The target, a bacterial RelE/ParE family toxin from a type II toxin-antitoxin system: MQVTIQLLSSAINDLLDARRFYEQQRNGLGAYFFDSIFADIDKLTLYAGCHPKYFGYYRMLAKKFPYAIYYKMNDTSVAVVWRILDMRRSPYKIKQLLP

The starting antibody Fv: VH: EVQLVQSGAEVKKPGSSVKVSCKASGGSFSNYAISWVRQAPGQGLEWMGGIEPLLDGANYAQKFQGRVTITADESTSTAYMELSSLRSEDTAVYYCARDEYGGGAADIWGQGTLVTVSS VL: NFMLTQPHSVSESPGKTVTISCTRSSGNIGLDAVYWYQQRPGSAPTTVIYRDDERPSGVPDRFSGSIDSSSNSASLTISGLKTEDEADYYCQSLDYMLERAVFGGGTKLTVL

Folding the sequences together gives this model.
């Protein structure tokens, strides 16, 4: 049975904040960021539960941006994405942002 | 400009250990991982492992599991690689590299450290 | 648990274009980022392609990277070859699930 993906509002807000940040750097970069991260999230339909854990969360690394997707398995069939965080800007903040 | 500066060349006997240092100068590596890659004479690049300074534990290639220890001191922006139970086939140039994820995805390379293991 | 295969050597004349291949043995190369490194004799490697097709600052735009999902391969293309491009070139992929690096065997580029 294929894994269902749910994004918490915290993860959605992470995406919106990051899109705004990248769009300010270059016109169209925010849209590219969105497309790239959603392509990474789609990998969870096949690979959820197989990634290493950090701070009690599975961590999936993004391909094109220095971001990580932190998620939990609600059971074997639902991946719940909690945060989508910049891996290079605030290493101490990553720990604080994962309850 | 950030540079990675490694410790000097070493000559070791079989069965001993070596510890190579890698210091970031002109900047920090606290937001980056450090990978260790070696190259035996006439051979290609071989990933040994890496560390993310703020995460628990280093990640090691299976071939080196049990013989390599990678550590970092964020306060001095210095990473270390220690290889134990040295054999002649461990003769190589050992590189550190800064990367985004600790998997060898490097953007900046150190100058290399020659370790020679001979009786 | 995969391998990256590169041709052992390639050669081409100054001013021409060369392409170096990097073929992944299993899994989908398009899912994991690919990096390319240049190593001149006696020197440390330097990064010439980052994340499939991006160039670090200071790398000329005659260096380009690409992915071909149908052949499960990556390519480094160098146009307008110069004699200083003579070097060993390595591809590397990151297995993002295991967070492990895999290097190709390297390709010696000779500029004739």
């Amino acid at each position: 049975m294929q894994v269902t993906i749910q994004l918490l509002s915290s993860a959605i807000n992470d995406l919106l904040d990051a899109r705004r940040f990248y769009e300010q750097q270059r016109n169209g970069l925010g849209a590219y960021f969105f497309d790239s991260i959603f392509a990474d999230i789609d990998k969870l339909t096949l690979y959820a539960g197989c990634h290493p854990k950090y701070f009690g969360y599975y961590r999936m690394l993004a391909k094109k941006f220095p971001y990580a997707i932190y998620y939990k398995m609600n059971d074997t069939s639902v991946a719940v994405v909690w945060r989508i965080l910049d891996m290079r800007r605030s290493p101490y903040k990553i720990k604080q942002l994962l309850p | 400009e950030v540079q990675l500066v490694q410790s000097g060349a070493e000559v070791k006997k079989p069965g001993s250990s070596v510890k190579v240092s890698c210091k970031a100068s002109g900047g920090s590596f606290s937001n980056y991982a450090i990978s260790w890659v070696r190259q035996a004479p006439g051979q290609g690049l071989e990933w040994m492992g890496g560390i993310e300074p703020l995460l628990d534990g280093a990640n090691y290639a299976q071939k080196f599991q049990g013989r390599v220890t990678i550590t970092a001191d964020e306060s001095t922006s210095t990473a270390y690689m220690e290889l134990s139970s040295l054999r002649s086939e461990d003769t190589a140039v050992y590189y550190c590299a800064r990367d985004e994820y600790g998997g060898g995805a490097a953007d900046i390379w150190g100058q290399g450290t020659l370790v020679t293991v001979s009786s | 648990n995969f391998m990256l295969t590169q041709p052992h050597s390639v050669s081409e004349s100054p001013g021409k274009t060369v392409t170096i291949s990097c073929t992944r043995s299993s899994g989908n190369i398009g899912l994991d980022a690919v990096y390319w490194y240049q190593q001149r004799p006696g020197s440390a490697p330097t990064t010439v392609i980052y994340r499939d097709d991006e160039r670090p600052s200071g790398v000329p735009d005659r260096f380009s990277g690409s992915i071909d999902s149908s052949s499960n391969s990556a390519s480094l293309t160098i146009s307008g070859l110069k004699t200083e491009d003579e070097a060993d070139y390595y591809c590397q992929s990151l297995d993002y699930m295991l967070e492990r690096a895999v290097f190709g065997g390297g390709t010696k580029l000779t500029v004739l």

Antibody residues carry the prefix H: or L: for the heavy or light chain and are numbered sequentially along each; residues without a prefix belong to the target. None of these antibodies was made or assayed, so all structures and outcomes are computed.

The site consisted largely of loops and was rich in positive charge. The light chain faced Lys63 and Lys64, the strand residue Leu61, and a patch around Tyr47 and His51. The heavy chain covered Tyr54, Phe55 and the stretch from Met87 to Pro91, and both chains reached Arg59.

The first design combined H:Asn31Leu, L:Asp53Leu and L:Tyr96Phe, and its predicted binding was far weaker than that of the start. H:Asn31 had hydrogen-bonded to the Arg88 backbone, L:Asp53 had formed a salt bridge with Lys64, and L:Tyr96 had rested against Leu61 and Lys63. Stripping away polar groups may have been costly, but the variant could not be placed reliably, and no single mutation can be blamed.

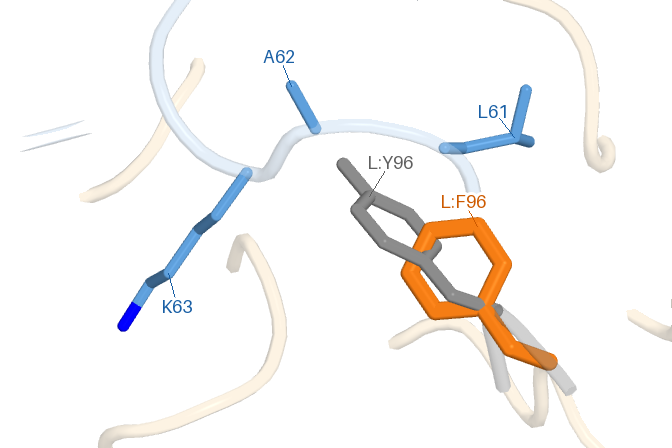
L:Tyr96Phe, laid onto the starting pose near Leu61, Ala62 and Lys63, with the old side chain gray, the new one orange and target residues blue. The close-ups each come from a single predicted structure, whose polar contacts are dashed; a bond that most other predictions lack is treated as absent in the text.

With H:Glu52Gln, H:Leu55Phe and H:Glu100Trp, predicted binding was again far weaker than at the start. H:Glu52 had paired with Arg59 and H:Glu100 with Arg88, while H:Leu55 had touched Tyr54 and Phe55. No dependable structure emerged, though removing negative charge opposite arginines is a plausible cause.

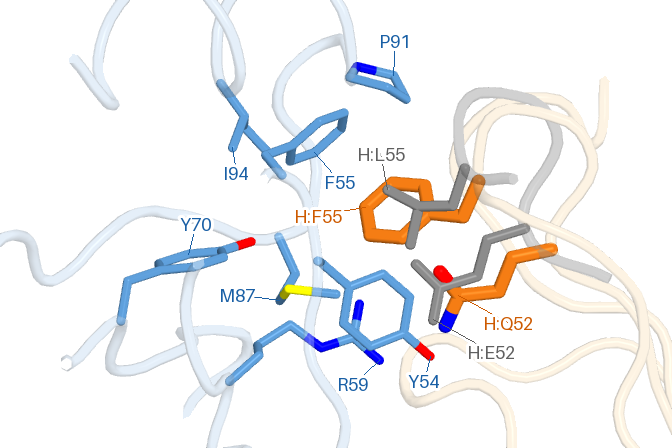
H:Leu55Phe and H:Glu52Gln, with target residues including Tyr54, Phe55 and Arg59.

L:Met97Phe, made alone on the starting antibody, weakened predicted binding. The methionine had lain against Tyr47 and His51. A rigid ring may fit there less easily than a flexible chain, but the modelled complex was too uncertain to show it.

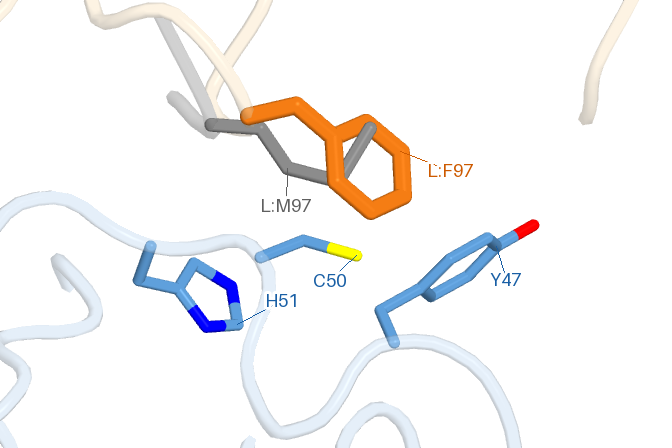
L:Met97Phe beside Tyr47, Cys50 and His51.

L:Tyr96Gln, also made alone, gave far stronger predicted binding. Where tyrosine had packed against Leu61 and Lys63, glutamine touched His51 and Leu61 and hydrogen-bonded to the Leu61 backbone. Its slimmer amide probably satisfied a backbone group that the ring could not. Nearby, L:Met97 gained contact with Cys50, and L:Glu99 lost contact with Leu61. This became the best design so far.

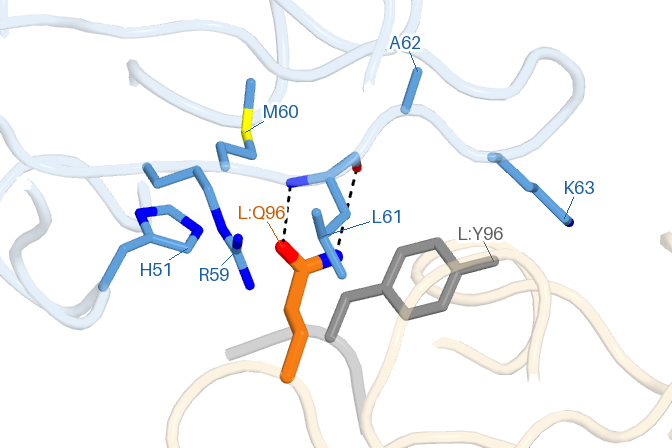
L:Tyr96Gln with His51 and the stretch from Arg59 to Lys63.

Adding L:Met97Tyr to that design made predicted binding far weaker. Methionine had reached both Tyr47 and Cys50, whereas tyrosine kept only Cys50. Together with the phenylalanine result, this suggested that the patch accommodates aromatic rings poorly.

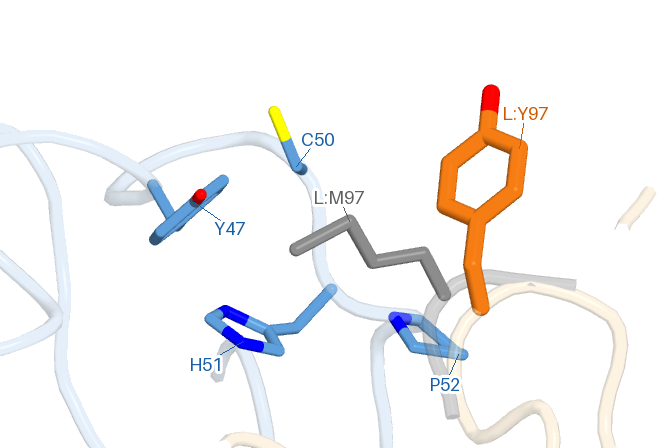
L:Met97Tyr near Tyr47, Cys50, His51 and Pro52.

The next design carried L:Leu31Trp, L:Ala33Gln and L:Met97Ile, and was predicted to bind far more weakly than the best design so far. The tryptophan kept Tyr47 but lost leucine's packing and backbone hydrogen bond with Lys43, and the isoleucine kept Cys50 but lost Tyr47. The bonds from H:Asn31 to Arg88 and from L:Glu54 to Lys64 also disappeared. Gains such as a hydrogen bond from L:Gln33 to the Ala62 backbone apparently did not compensate, though the mutations' effects cannot be separated.

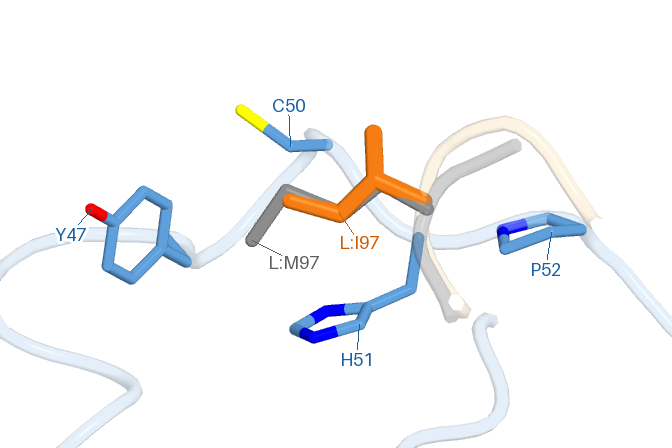
L:Met97Ile near Tyr47, Cys50, His51 and Pro52.

H:Gly102Val, L:Gly30Asp and L:Glu54Asn together strengthened predicted binding. H:Val102 packed against Met87, where glycine had only grazed Leu61. The backbone hydrogen bond at L:30 switched from Lys63 to Lys43, and the L:Ile29 backbone took up Lys63. L:Asn54 gave up the salt bridge to Lys64, while H:Asn31 gained contact with Ser90. Either the added packing or the rearranged light-chain loop could have helped. All three mutations were carried forward with L:Tyr96Gln.

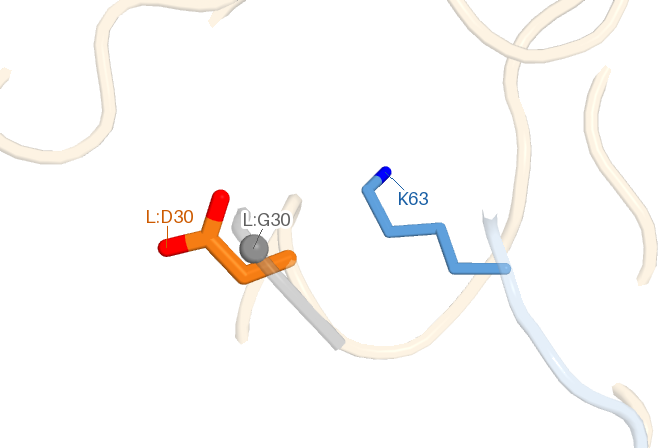
L:Gly30Asp with Lys63.

After L:Ile29Val, predicted binding was essentially unchanged. Both residues bonded to Lys63 through their backbone, which would explain why trimming the side chain mattered little. Isoleucine was retained.

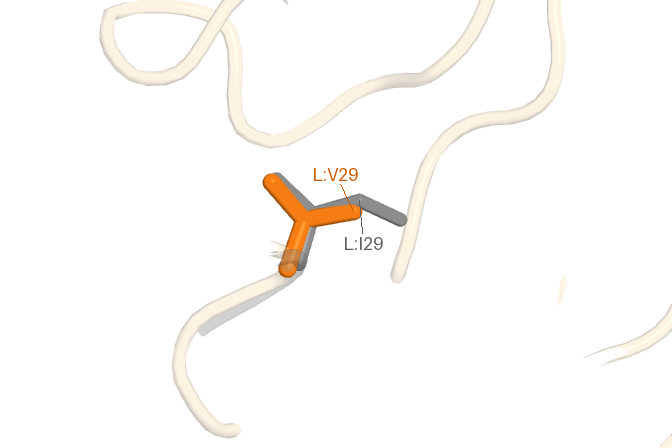
L:Ile29Val, with no target residue near enough to draw.

H:Leu54Val left predicted binding about level with the best design so far and was not adopted. Valine still reached Pro91 and Tyr92, so the smaller side chain seemed sufficient, even though H:Asn31 lost its contact with Ser90.

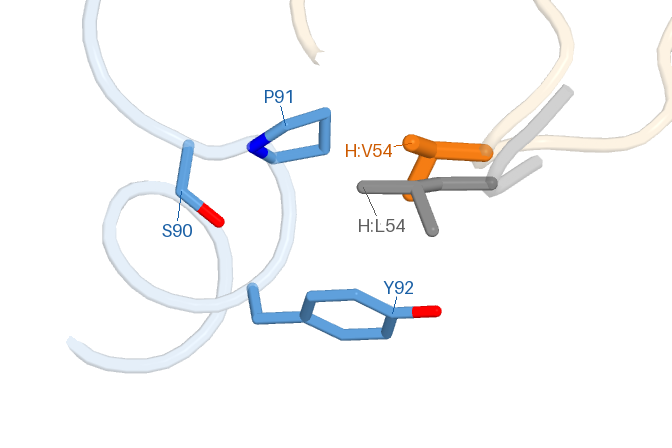
H:Leu54Val beside Ser90, Pro91 and Tyr92.

Combining H:Asn31Gln, L:Leu31Tyr and L:Asp32Gly produced far weaker predicted binding. Packing at H:31 shifted from Ser90 to Arg88, and L:Gln96 lost His51, but L:Tyr31 still touched Lys43 and Tyr47, and L:Gly32 kept the backbone bond to Lys63. These modest changes do not readily explain so large a drop. One possibility is that glycine loosened the loop.

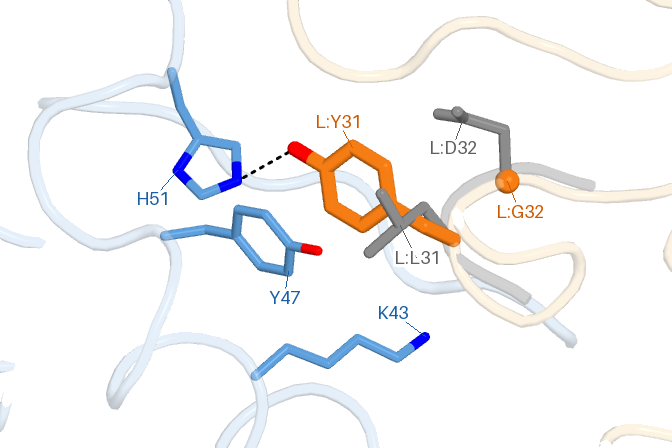
L:Leu31Tyr and L:Asp32Gly with Lys43, Tyr47 and His51.

H:Gly57Ala made no appreciable difference to predicted binding. Neither residue had a lasting contact with the target. Elsewhere, L:Arg51 gained hydrogen bonds to the backbones of Ala62, Lys63 and Phe65, a reminder that extra contacts in a model need not improve a design. Glycine stayed.

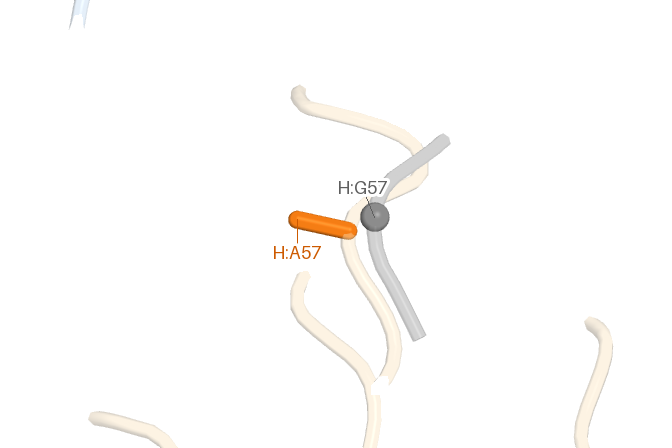
H:Gly57Ala, with no target residue near enough to draw.

L:Met97Tyr was then tried on the updated best design so far, and predicted binding was weaker. Tyrosine again kept Cys50 and lost Tyr47, and this time the neighbouring L:Gln96 also lost His51. A penalty on both backgrounds supports the idea that methionine's reach to Tyr47 matters.

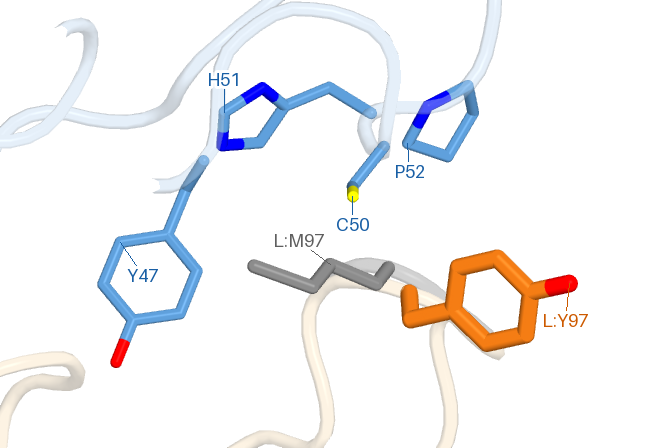
L:Met97Tyr with Tyr47, Cys50, His51 and Pro52.

With H:Val102Gln, predicted binding became stronger. Valine's packing against Met87 gave way to glancing contacts with Arg59, Leu61, Met87 and Pro91. L:Asp52 gained packing against Lys64, while L:Glu99 lost its salt bridge to Arg59. A longer, polar side chain may suit these partly charged, partly nonpolar surroundings, but the contacts offer no clear explanation. This became the best design so far.

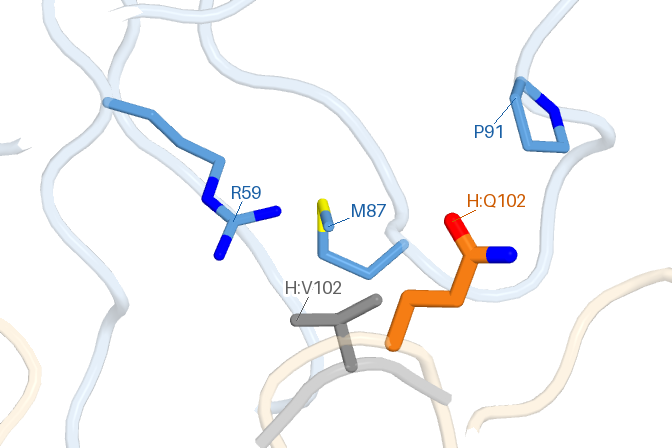
H:Val102Gln among Arg59, Met87 and Pro91.

On that background, H:Leu55Phe weakened predicted binding. Phenylalanine touched Tyr54, Phe55 and Pro91 just as leucine had, so the contacts alone do not account for the loss. The larger, flatter side chain may have fitted the same surface less comfortably.

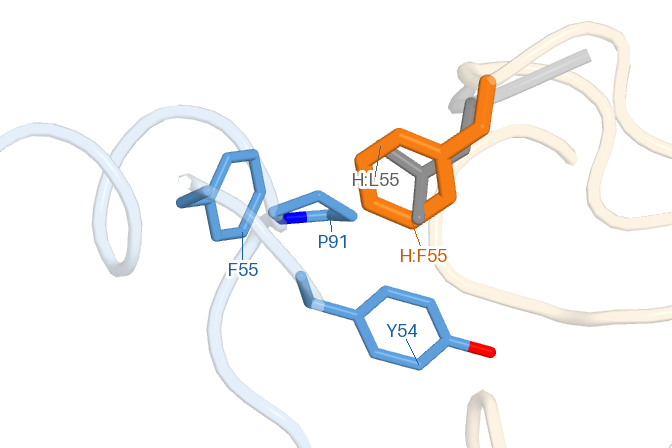
H:Leu55Phe beside Tyr54, Phe55 and Pro91.

H:Leu54Ile gave weaker predicted binding than the best design so far. Contact with Pro91 and Tyr92 persisted, but other contacts shifted: H:Tyr101 traded Pro66 for Leu61, L:Arg51 bonded to the backbone of Ala62 instead of Lys64, and L:Asp52 stopped packing against Lys63. Branching near the backbone cannot be the whole reason, since valine shares it and had been tolerated. The cause remained unclear.

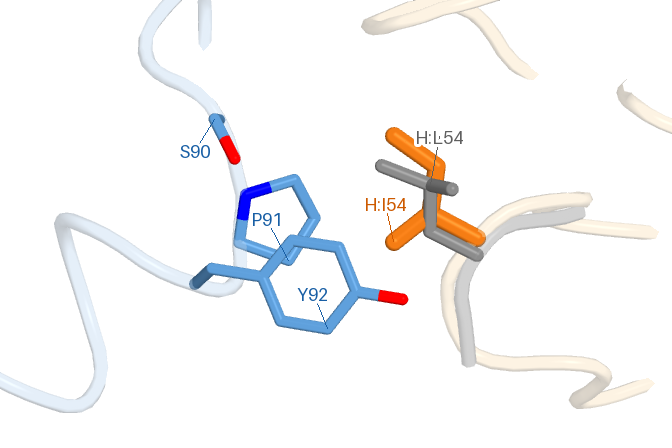
H:Leu54Ile beside Ser90, Pro91 and Tyr92.

When L:Arg51Asn was introduced into the best design so far, predicted binding was far weaker. Asparagine still hydrogen-bonded to Lys64 but lost arginine's packing against Lys64 and Phe65. L:Asp52 also stopped packing against Lys64 and L:Asp32 lost its bond to Lys63, although L:Asp30 picked up Lys63 and L:Glu99 regained Arg59. Arginine's long side chain probably supplied a packing surface that asparagine was too short to replace.

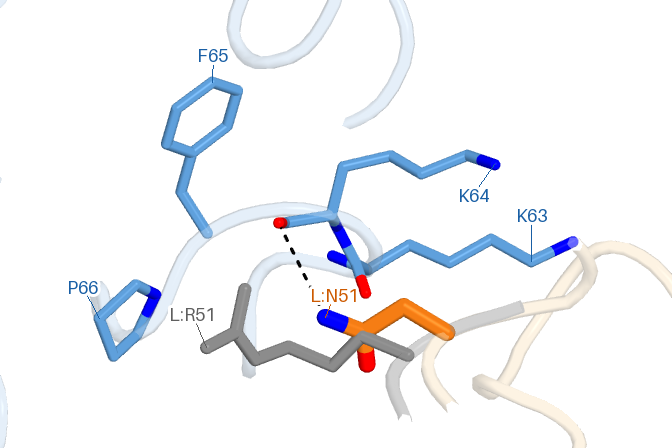
L:Arg51Asn with Lys63, Lys64, Phe65 and Pro66.

The best design overall was the one that introduced H:Val102Gln. It differed from the start by H:Gly102Gln, L:Gly30Asp, L:Glu54Asn and L:Tyr96Gln, its interface was modelled with confidence, and its predicted binding was far stronger.

Its sequence: VH: EVQLVQSGAEVKKPGSSVKVSCKASGGSFSNYAISWVRQAPGQGLEWMGGIEPLLDGANYAQKFQGRVTITADESTSTAYMELSSLRSEDTAVYYCARDEYQGGAADIWGQGTLVTVSS VL: NFMLTQPHSVSESPGKTVTISCTRSSGNIDLDAVYWYQQRPGSAPTTVIYRDDNRPSGVPDRFSGSIDSSSNSASLTISGLKTEDEADYYCQSLDQMLERAVFGGGTKLTVL

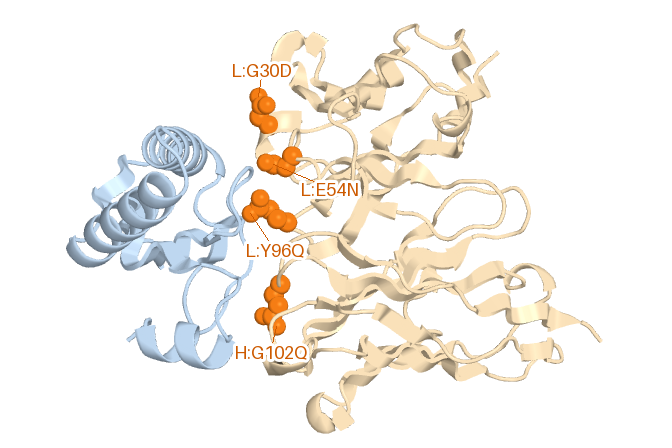
The whole final complex, with the target pale blue, the antibody pale orange and the side chains that differ from the start as orange spheres.

Against this target, the predictions favor glutamine at L:96, bonded to the Leu61 backbone, and a flexible methionine at L:97 across Tyr47, Cys50 and His51, with L:Leu31 against Lys43 and Tyr47. They favor arginine at L:51 along Lys64 and Phe65, next to the acidic L:Asp52 and L:Asp53, which paired with Lys63 and Lys64. On the heavy chain, they favor leucine or valine at H:54 and leucine at H:55 around Pro91, and glutamine over valine at H:102. H:Tyr101 against Pro66 and Met87, and L:Glu99 against Pro52 and Tyr54, also supported the modelled interface but were never varied.

The predictions argue against aromatic rings at L:97, phenylalanine at H:55, isoleucine at H:54 and shortening L:51 to asparagine. Removing acidic residues opposite the target's lysines and arginines also calls for caution, although that evidence came only from combined mutations, and the best design did without L:Glu54.